# A minibinder against a Guyparkeria winged helix-turn-helix protein

The target is a winged helix-turn-helix domain-containing protein from Guyparkeria, or possibly one domain of it.

Target sequence: MQGPETRRQHSTAQAQGRSAEAQRARVLAHLRQHHRLTTIEARERLNVLHPAGRVFELRARGHRIETLWRTERDAAGNPHHVAEYVLMPGVAEVSQ

Starting binder: MKKETKELLRKEVTELSDEYEEREEEVYDLYQEEVKKNGLSEDAKRIYKILDIMRFAGDKMFDEFSKELKEIDKEPND

Backbone model:
Amino acid sequence: MQGPETRRQHSTAQAQGRSAEAQRARVLAHLRQHHRLTTIEARERLNVLHPAGRVFELRARGHRIETLWRTERDAAGNPHHVAEYVLMPGVAEVSQ
Amino acid sequence: MKKETKELLRKEVTELSDEYEEREEEVYDLYQEEVKKNGLSEDAKRIYKILDIMRFAGDKMFDEFSKELKEIDKEPND
């Protein structure tokens, strides 16, 4: 029997492959409901560790998502440059 | 541009995005290991700063790729 570390690594790799689709769904659902998503929120609230890649894929699939560049402060007051993704209002209201 | 070339460019950027995520995860793992051993040490702070740079640079890079690939897709295929 392979050790636990080896099995966890294989499961993580397969989860990443399938979870990319799940991550896109969570990002899109959030954007449809709240209109905006920062990369900090994506990591902390949606468990999407690479939101830029998910947004790149959503744009390739035809979703109209714009980027605003923001400075956000952490709890210690240190500024961080982050992307904020904004779902653009569309003719179909993207809901169709 | 040939349709096949447009498809290859998009494939290469998609693969780069996947690799970039893996590199970020490795740096995050280094951060977690340091915190586990020594808490929020000076080394932990430095590792996290590298991760912070990678995250923002990646955000910018993939935003620029999206813009350019969108323009390329608008052009008629050769």

All structures and effects described here are computed predictions rather than measurements, and real binding may differ.

## Around target F56, R43 and H50

Variant 1 makes V13→T + F62→Y in the starting binder, and the calculation favors it. On binder helix 1, threonine keeps the contact that the similarly shaped valine has with target F56. On helix 2, the ring at position 62 leaves target H50 for target A52 and F56, while binder Y48 gains a contact with target H80. The new nonpolar packing may explain the gain, though neither mutation is tested alone. This variant becomes the template, the best design so far, on which further mutations are made.

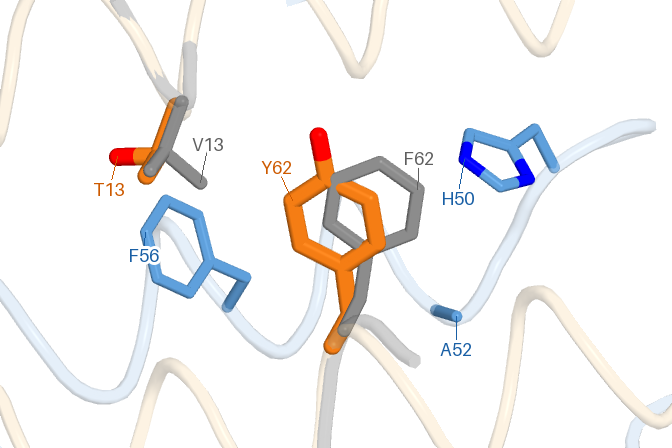
F62→Y and V13→T near target H50, A52 and F56, with old side chains in gray, new ones in orange and target residues in blue. Only one of the repeated predictions is pictured each time, with dashes for its possible hydrogen bonds; only those that persist from model to model count as bonds in the text.

Variant 2, R55→W + D59→Y on helix 2, has a strongly negative predicted effect. Tryptophan removes a positive charge beside target R43 and rests against target R43 and H80. Tyrosine keeps the aspartate's contacts with target W69 and A83, reaches V82, and hydrogen-bonds to T39 and R43. These changes look attractive locally, but the binder shifts: its D52 trades a hydrogen bond to target H80 for one to the backbone of target H81, and its D63 loses packing against target T67. That rearrangement may outweigh the new contacts, and the template stays.

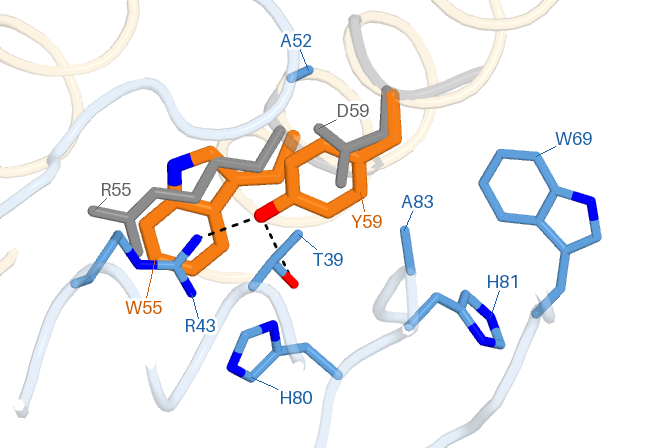
D59→Y and R55→W among target T39, R43, W69, H80 and A83.

Variant 3 puts Y20→D + E24→L on helix 1 and is strongly disfavored. Both original side chains only graze target H50, with binder E24 also brushing target L49. Afterward, the aspartate has no stable partner, the leucine stays at the edge of H50, and the binder docks differently. Such light contacts do not readily explain so large a loss.

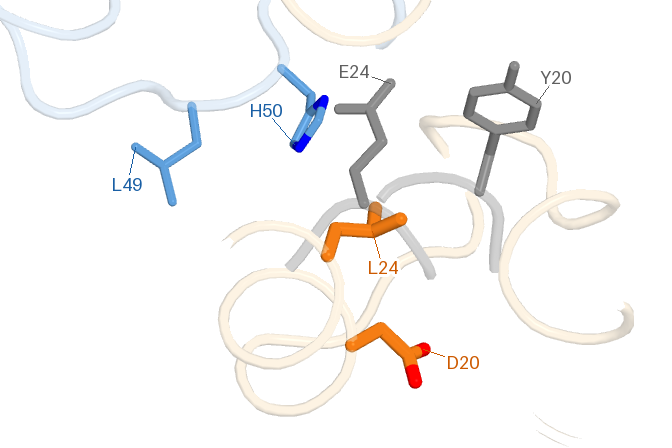
E24→L and Y20→D beside target L49 and H50.

For variant 4, D59→Y + Y62→A on helix 2, the predicted effect is positive. Where aspartate meets only target W69 and A83, tyrosine also lies against T39, A52 and V82 and hydrogen-bonds to T39 and R43. A ring tipped with a hydroxyl suits this mix of nonpolar and polar groups. Alanine at 62 keeps target A52 but gives up target F56, and as the binder shifts, its R10 and T13 loosen from target A60 and F56, respectively.

Since D59→Y also appears in variant 2, its context evidently matters. Alanine may make room for the new ring, or tryptophan at 55 may account for the earlier loss. Both mutations of variant 4 enter the template.

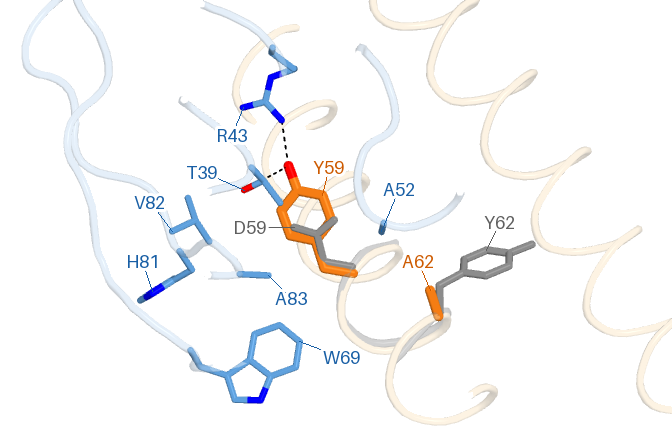
D59→Y and Y62→A with target T39, R43, A52, W69, V82 and A83.

Variant 5 carries R10→E + S66→T, one on each helix, and the calculation strongly disfavors it. In the template, binder R10 skims target F56 and A60, and binder S66 skims target F56 and R59. The variant cannot be placed reliably on the target, so its contacts are unknown. Charge reversal or a β-branched residue within a helix could be responsible, but the faint original contacts offer little explanation.

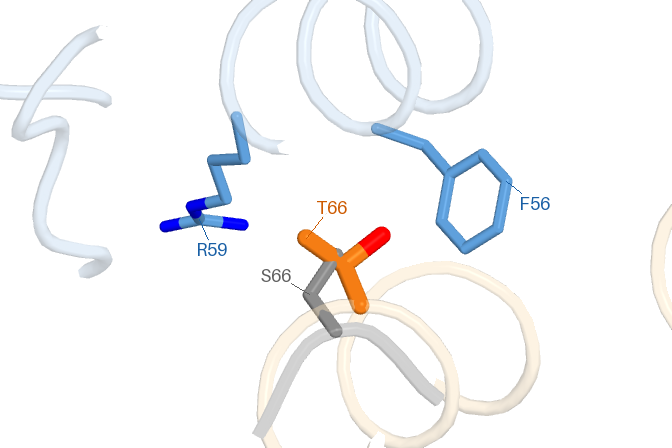
S66→T overlaid on the template's pose, near target F56 and R59.

Variant 6, R55→H + A62→L on helix 2, is heavily disfavored. Histidine hardly reaches target R43, which the arginine lies against. Leucine adds target F56 to the alanine's contact with A52, and binder R10 regains target A60. However, binder Y59 loses its hydrogen bond to target T39 and its contact with target V82. Bulk at 62 may displace a tyrosine at 59, although the loss of arginine could matter as well.

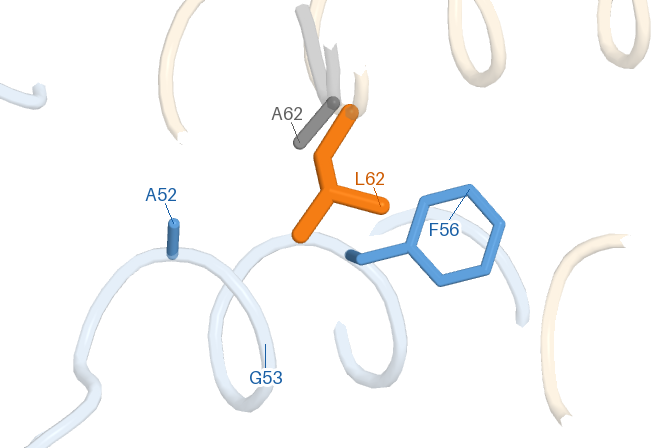
A62→L facing target A52, G53 and F56.

## The target's H50 loop and strand surface

In variant 7, E21→H + F56→I, the predicted effect is large and negative. On helix 1, binder E21 sits against target H50 and forms a salt bridge with target R54. On helix 2, the binder's own F56 covers the target's strand residues W69, H81 and V82. No dependable complex emerges for the variant, plausibly because histidine lacks the negative charge and isoleucine lacks the broad ring.

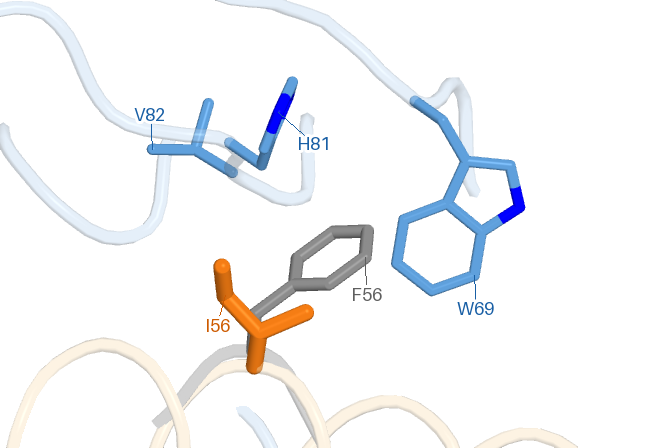
Binder F56→I superimposed on the template's pose, with target W69, H81 and V82.

Variant 8 combines E25→Y + K60→M and is strongly disfavored by the calculation. Binder E25, on helix 1, touches and hydrogen-bonds to target H50, while K60, on helix 2, lies along target W69. The variant's placement is uncertain. A bulky tyrosine may fail to reproduce the carboxylate's hydrogen bond, but its effect cannot be separated from that of methionine.

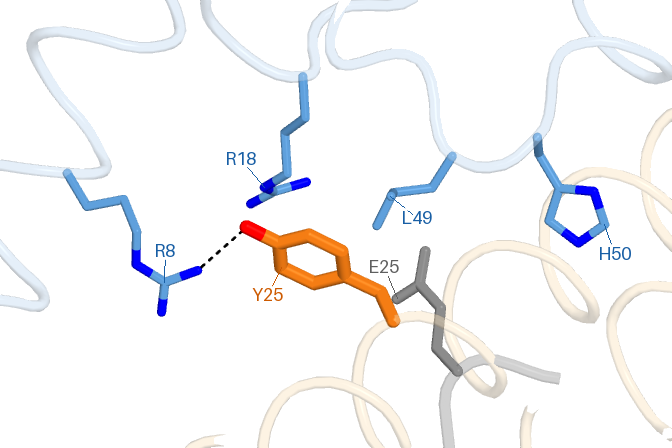
E25→Y with target R8, R18, L49 and H50.

Variant 9 tries E24→D + D52→E, with a sharply negative predicted effect. In the current template, E24 on helix 1 leans on target H50, and D52 on helix 2 contacts and hydrogen-bonds to target H80. Both mutations preserve charge, yet the prediction finds no clear docking arrangement. Side-chain length therefore seems to matter at one or both sites, as it often does when a hydrogen bond needs a particular distance and angle.

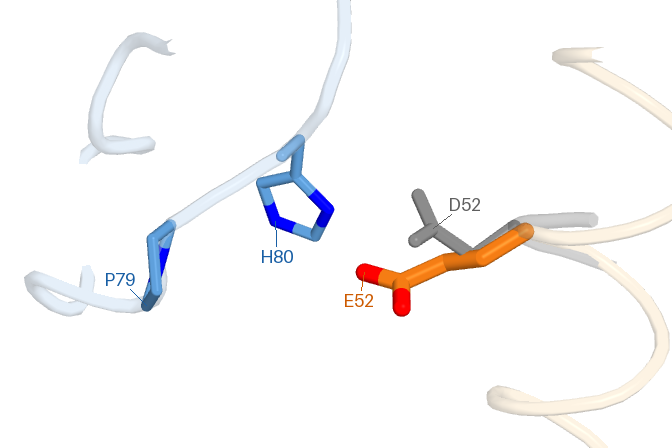
D52→E laid over the template's pose, beside target P79 and H80.

Variant 10, R55→Y + F65→M on helix 2, is disfavored by a wide margin. The template's R55 lies against target R43 despite their like charges, and its F65 meets target F56. The variant has no trustworthy placement. Arginines can stack their flat charged ends together, so replacing R55 may remove a useful contact, while methionine gives up an aromatic pairing.

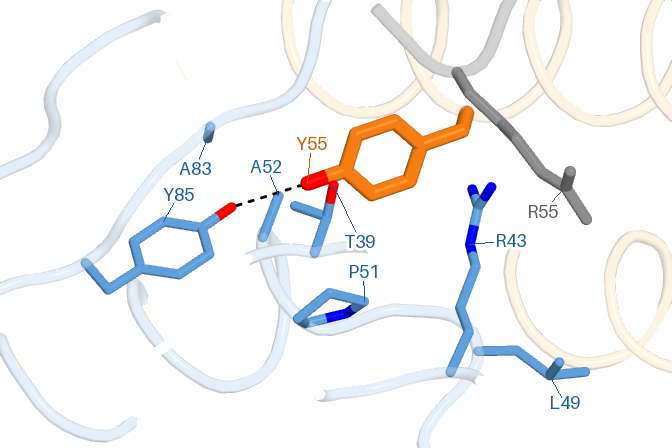
R55→Y among target T39, R43, L49, A52 and Y85.

With E21→K + R55→S, variant 11 has a strongly negative predicted effect. Lysine puts a positive charge where the binder's glutamate pairs with target R54, and serine is probably too short to reach target R43. Either change could explain why the calculation no longer settles on a complex.

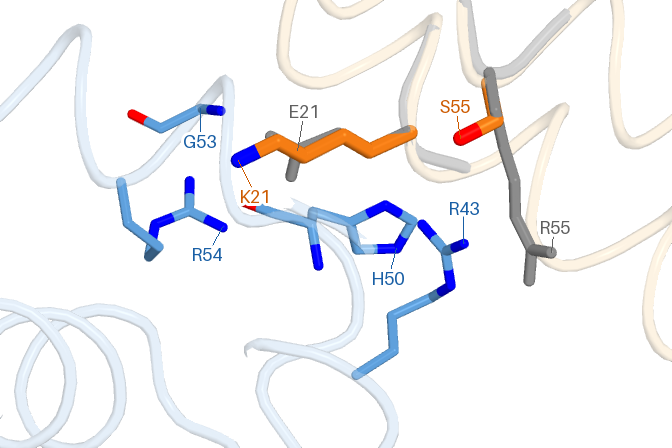
E21→K and R55→S overlaid on the template's pose, near target R43, H50 and R54.

Variant 12 introduces E25→S + Y59→S, which the calculation heavily disfavors. The mutations remove the glutamate that bonds to target H50 and the tyrosine that spans target T39, R43, W69 and their neighbors. The new docking is unresolved. Serine has a hydroxyl too, but probably lacks the reach and surface that these sites need.

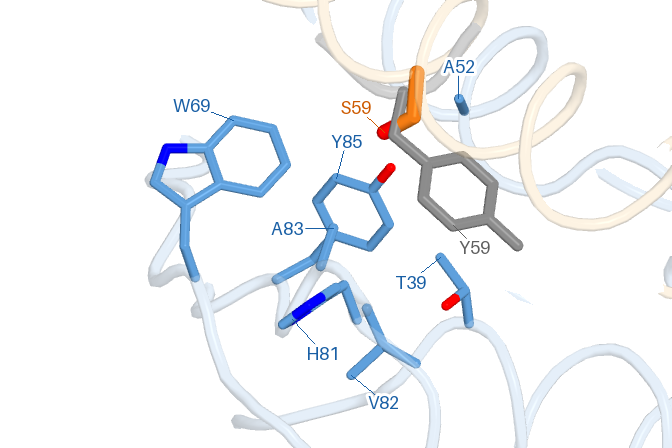
Y59→S set on the template's pose, with target T39, A52, W69, V82 and A83.

## Helix 1 opposite target F56

Variant 13, T13→V + S17→M, is favored by the calculation. Binder T13 only brushes target F56 in the template, whereas the restored valine sits against it. Binder S17 has no lasting contact, whereas methionine reaches the same ring. An unfavorable approach between binder D18 and target E57 also disappears. Better nonpolar cover of target F56 is a likely reason, although valine's share is unclear, since the opposite exchange appears in the favored variant 1. Both mutations are carried into the template.

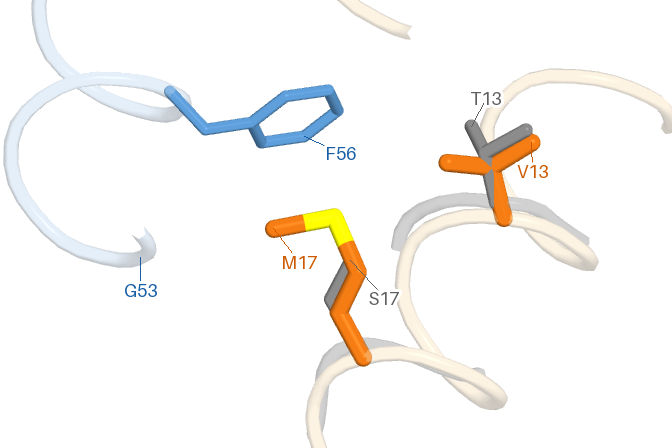
S17→M and T13→V next to target G53 and F56.

## Helix 2 along target W69, R59 and F56

For variant 14, binder F56→L + D63→S, the predicted effect is strongly negative. The template's D63 forms a salt bridge with target R59, hydrogen-bonds to target T67 and touches target W69. Serine cannot supply that charge, and leucine offers less surface than phenylalanine to target W69, H81 and V82. These losses may be why the variant finds no reliable position.

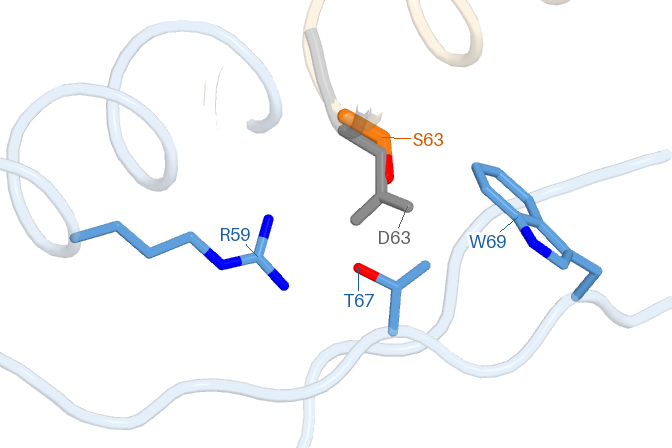
D63→S superimposed on the template's pose, with target R59, T67 and W69.

Variant 15 pairs T14→N + D63→R and is strongly disfavored. Binder T14, on helix 1, makes only glancing contact with target F56, while D63 engages target R59, T67 and W69. The modelled complex is too uncertain to read. Repulsion between the new arginine and target R59 is a reasonable suspect, though asparagine may contribute.

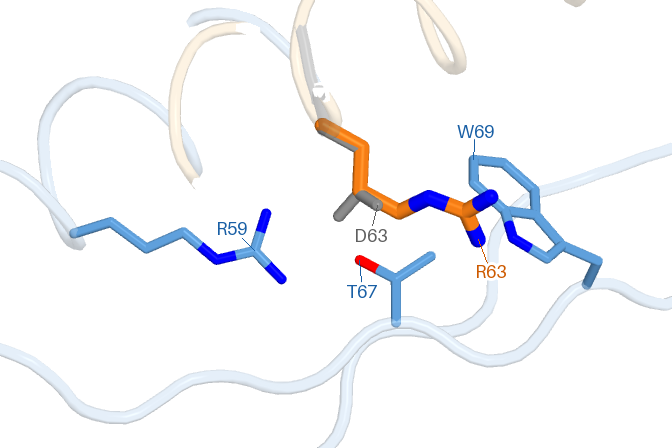
D63→R laid over the template's pose, near target R59, T67 and W69.

Variant 16, Y59→Q + D63→R, has a large negative predicted effect. Glutamine can form hydrogen bonds, but has no ring to replace the tyrosine's packing against target W69, V82 and A83. Arginine again reverses the charge facing target R59. Both are plausible causes, but without a dependable structure neither can be confirmed.

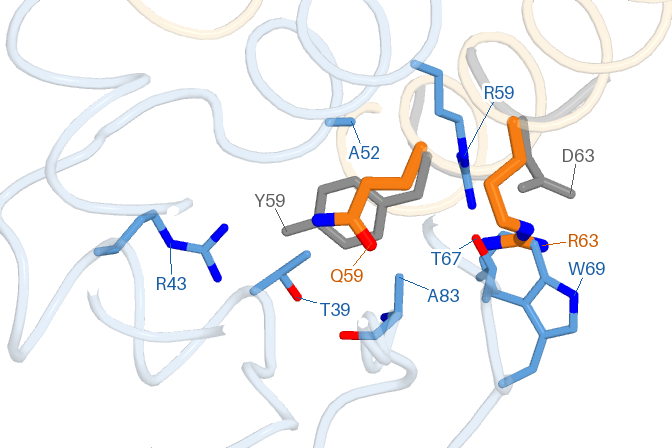
Y59→Q and D63→R overlaid on the template's pose, among target T39, R43, R59, T67 and W69.

Variant 17 makes D63→Y + L69→Q, and the calculation disfavors it strongly. Tyrosine removes the charge that pairs with target R59, and glutamine puts a polar amide where binder L69 meets the nonpolar ring of target F56. The binder's position becomes uncertain, perhaps because both patches are disturbed at once.

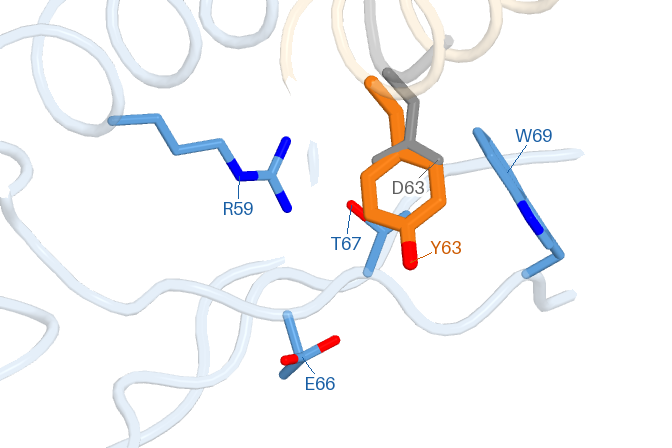
D63→Y set on the template's pose, beside target R59, E66, T67 and W69.

The predicted effect of variant 18, binder F56→M + K60→I, is negative, though less severely so. Methionine retains target W69 and H81 but loses V82, and isoleucine keeps the lysine's contact with target W69. Binder D18 also returns to the vicinity of the like-charged target E57. Thinner coverage of the strands and this repulsion may account for the decline.

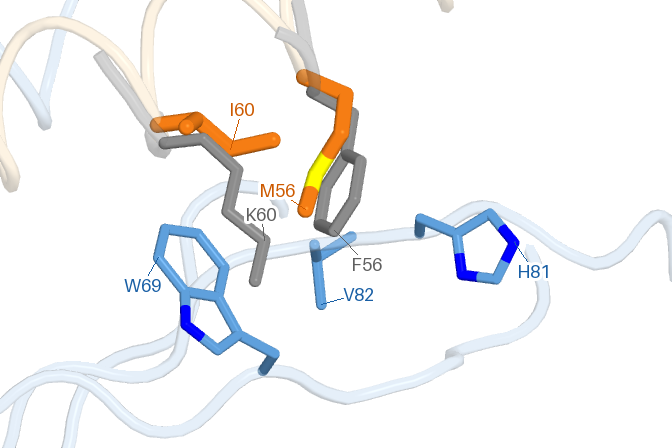
Binder F56→M and K60→I against target W69, H81 and V82.

Variant 19, F65→M + L69→F, is strongly disfavored. Both binder positions touch target F56 before and after mutation, and binder D18 again approaches target E57. The contacts do not explain the size of the loss, though the exact shapes around the target's ring may matter.

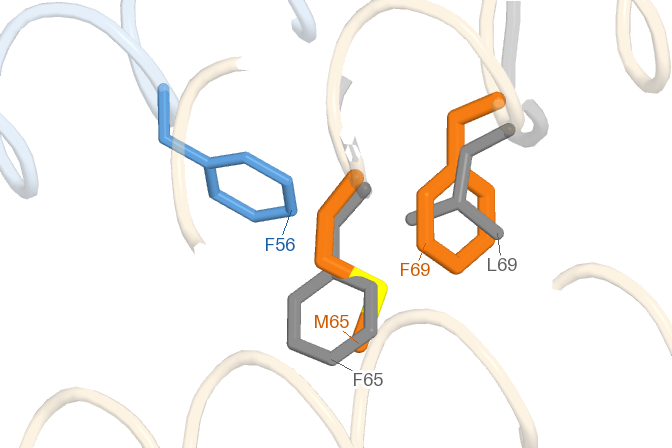
F65→M and L69→F around target F56.

## The whole interface

The best design is variant 13, which the calculation strongly favors over the start and models with a confident interface. Its net mutations are S17→M + D59→Y + F62→A, with position 13 back at valine.

Final binder: MKKETKELLRKEVTELMDEYEEREEEVYDLYQEEVKKNGLSEDAKRIYKILDIMRFAGYKMADEFSKELKEIDKEPND

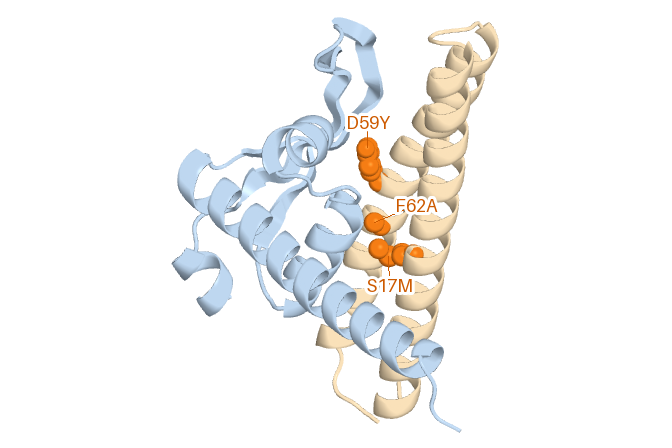
The final complex, with the target in pale blue, the binder in pale orange and side chains that differ from the start as orange spheres.

Because every variant changes a pair of residues, preferences at single positions are inferences. The predictions favor a nonpolar cluster around target F56, supplied by binder V13, M17, F65 and L69. Over the target's strands, they favor aromatic side chains: binder F56 against target W69, H81 and V82, and binder Y59, whose ring meets target W69, V82 and A83 while it hydrogen-bonds to target T39 and R43. With that tyrosine present, a small residue at binder position 62 appears to suit target A52.

Around these patches, the predictions favor acidic side chains of suitable length: binder E21 for target R54, E24 and E25 for target H50, D52 for target H80, and D63 for target R59 and T67. Binder Y48 and K60 add packing against target H80 and W69, respectively. Binder R55 seems worth keeping despite its proximity to target R43, since every variant that replaces it is strongly disfavored.

The predictions argue against removing or reversing those acidic charges, trading the binder's rings at 56, 59 or 65 for nonaromatic side chains, and adding bulk at 55 or 62 alongside Y59. New contacts appear most useful when they leave the existing hydrogen bonds and salt bridges in place.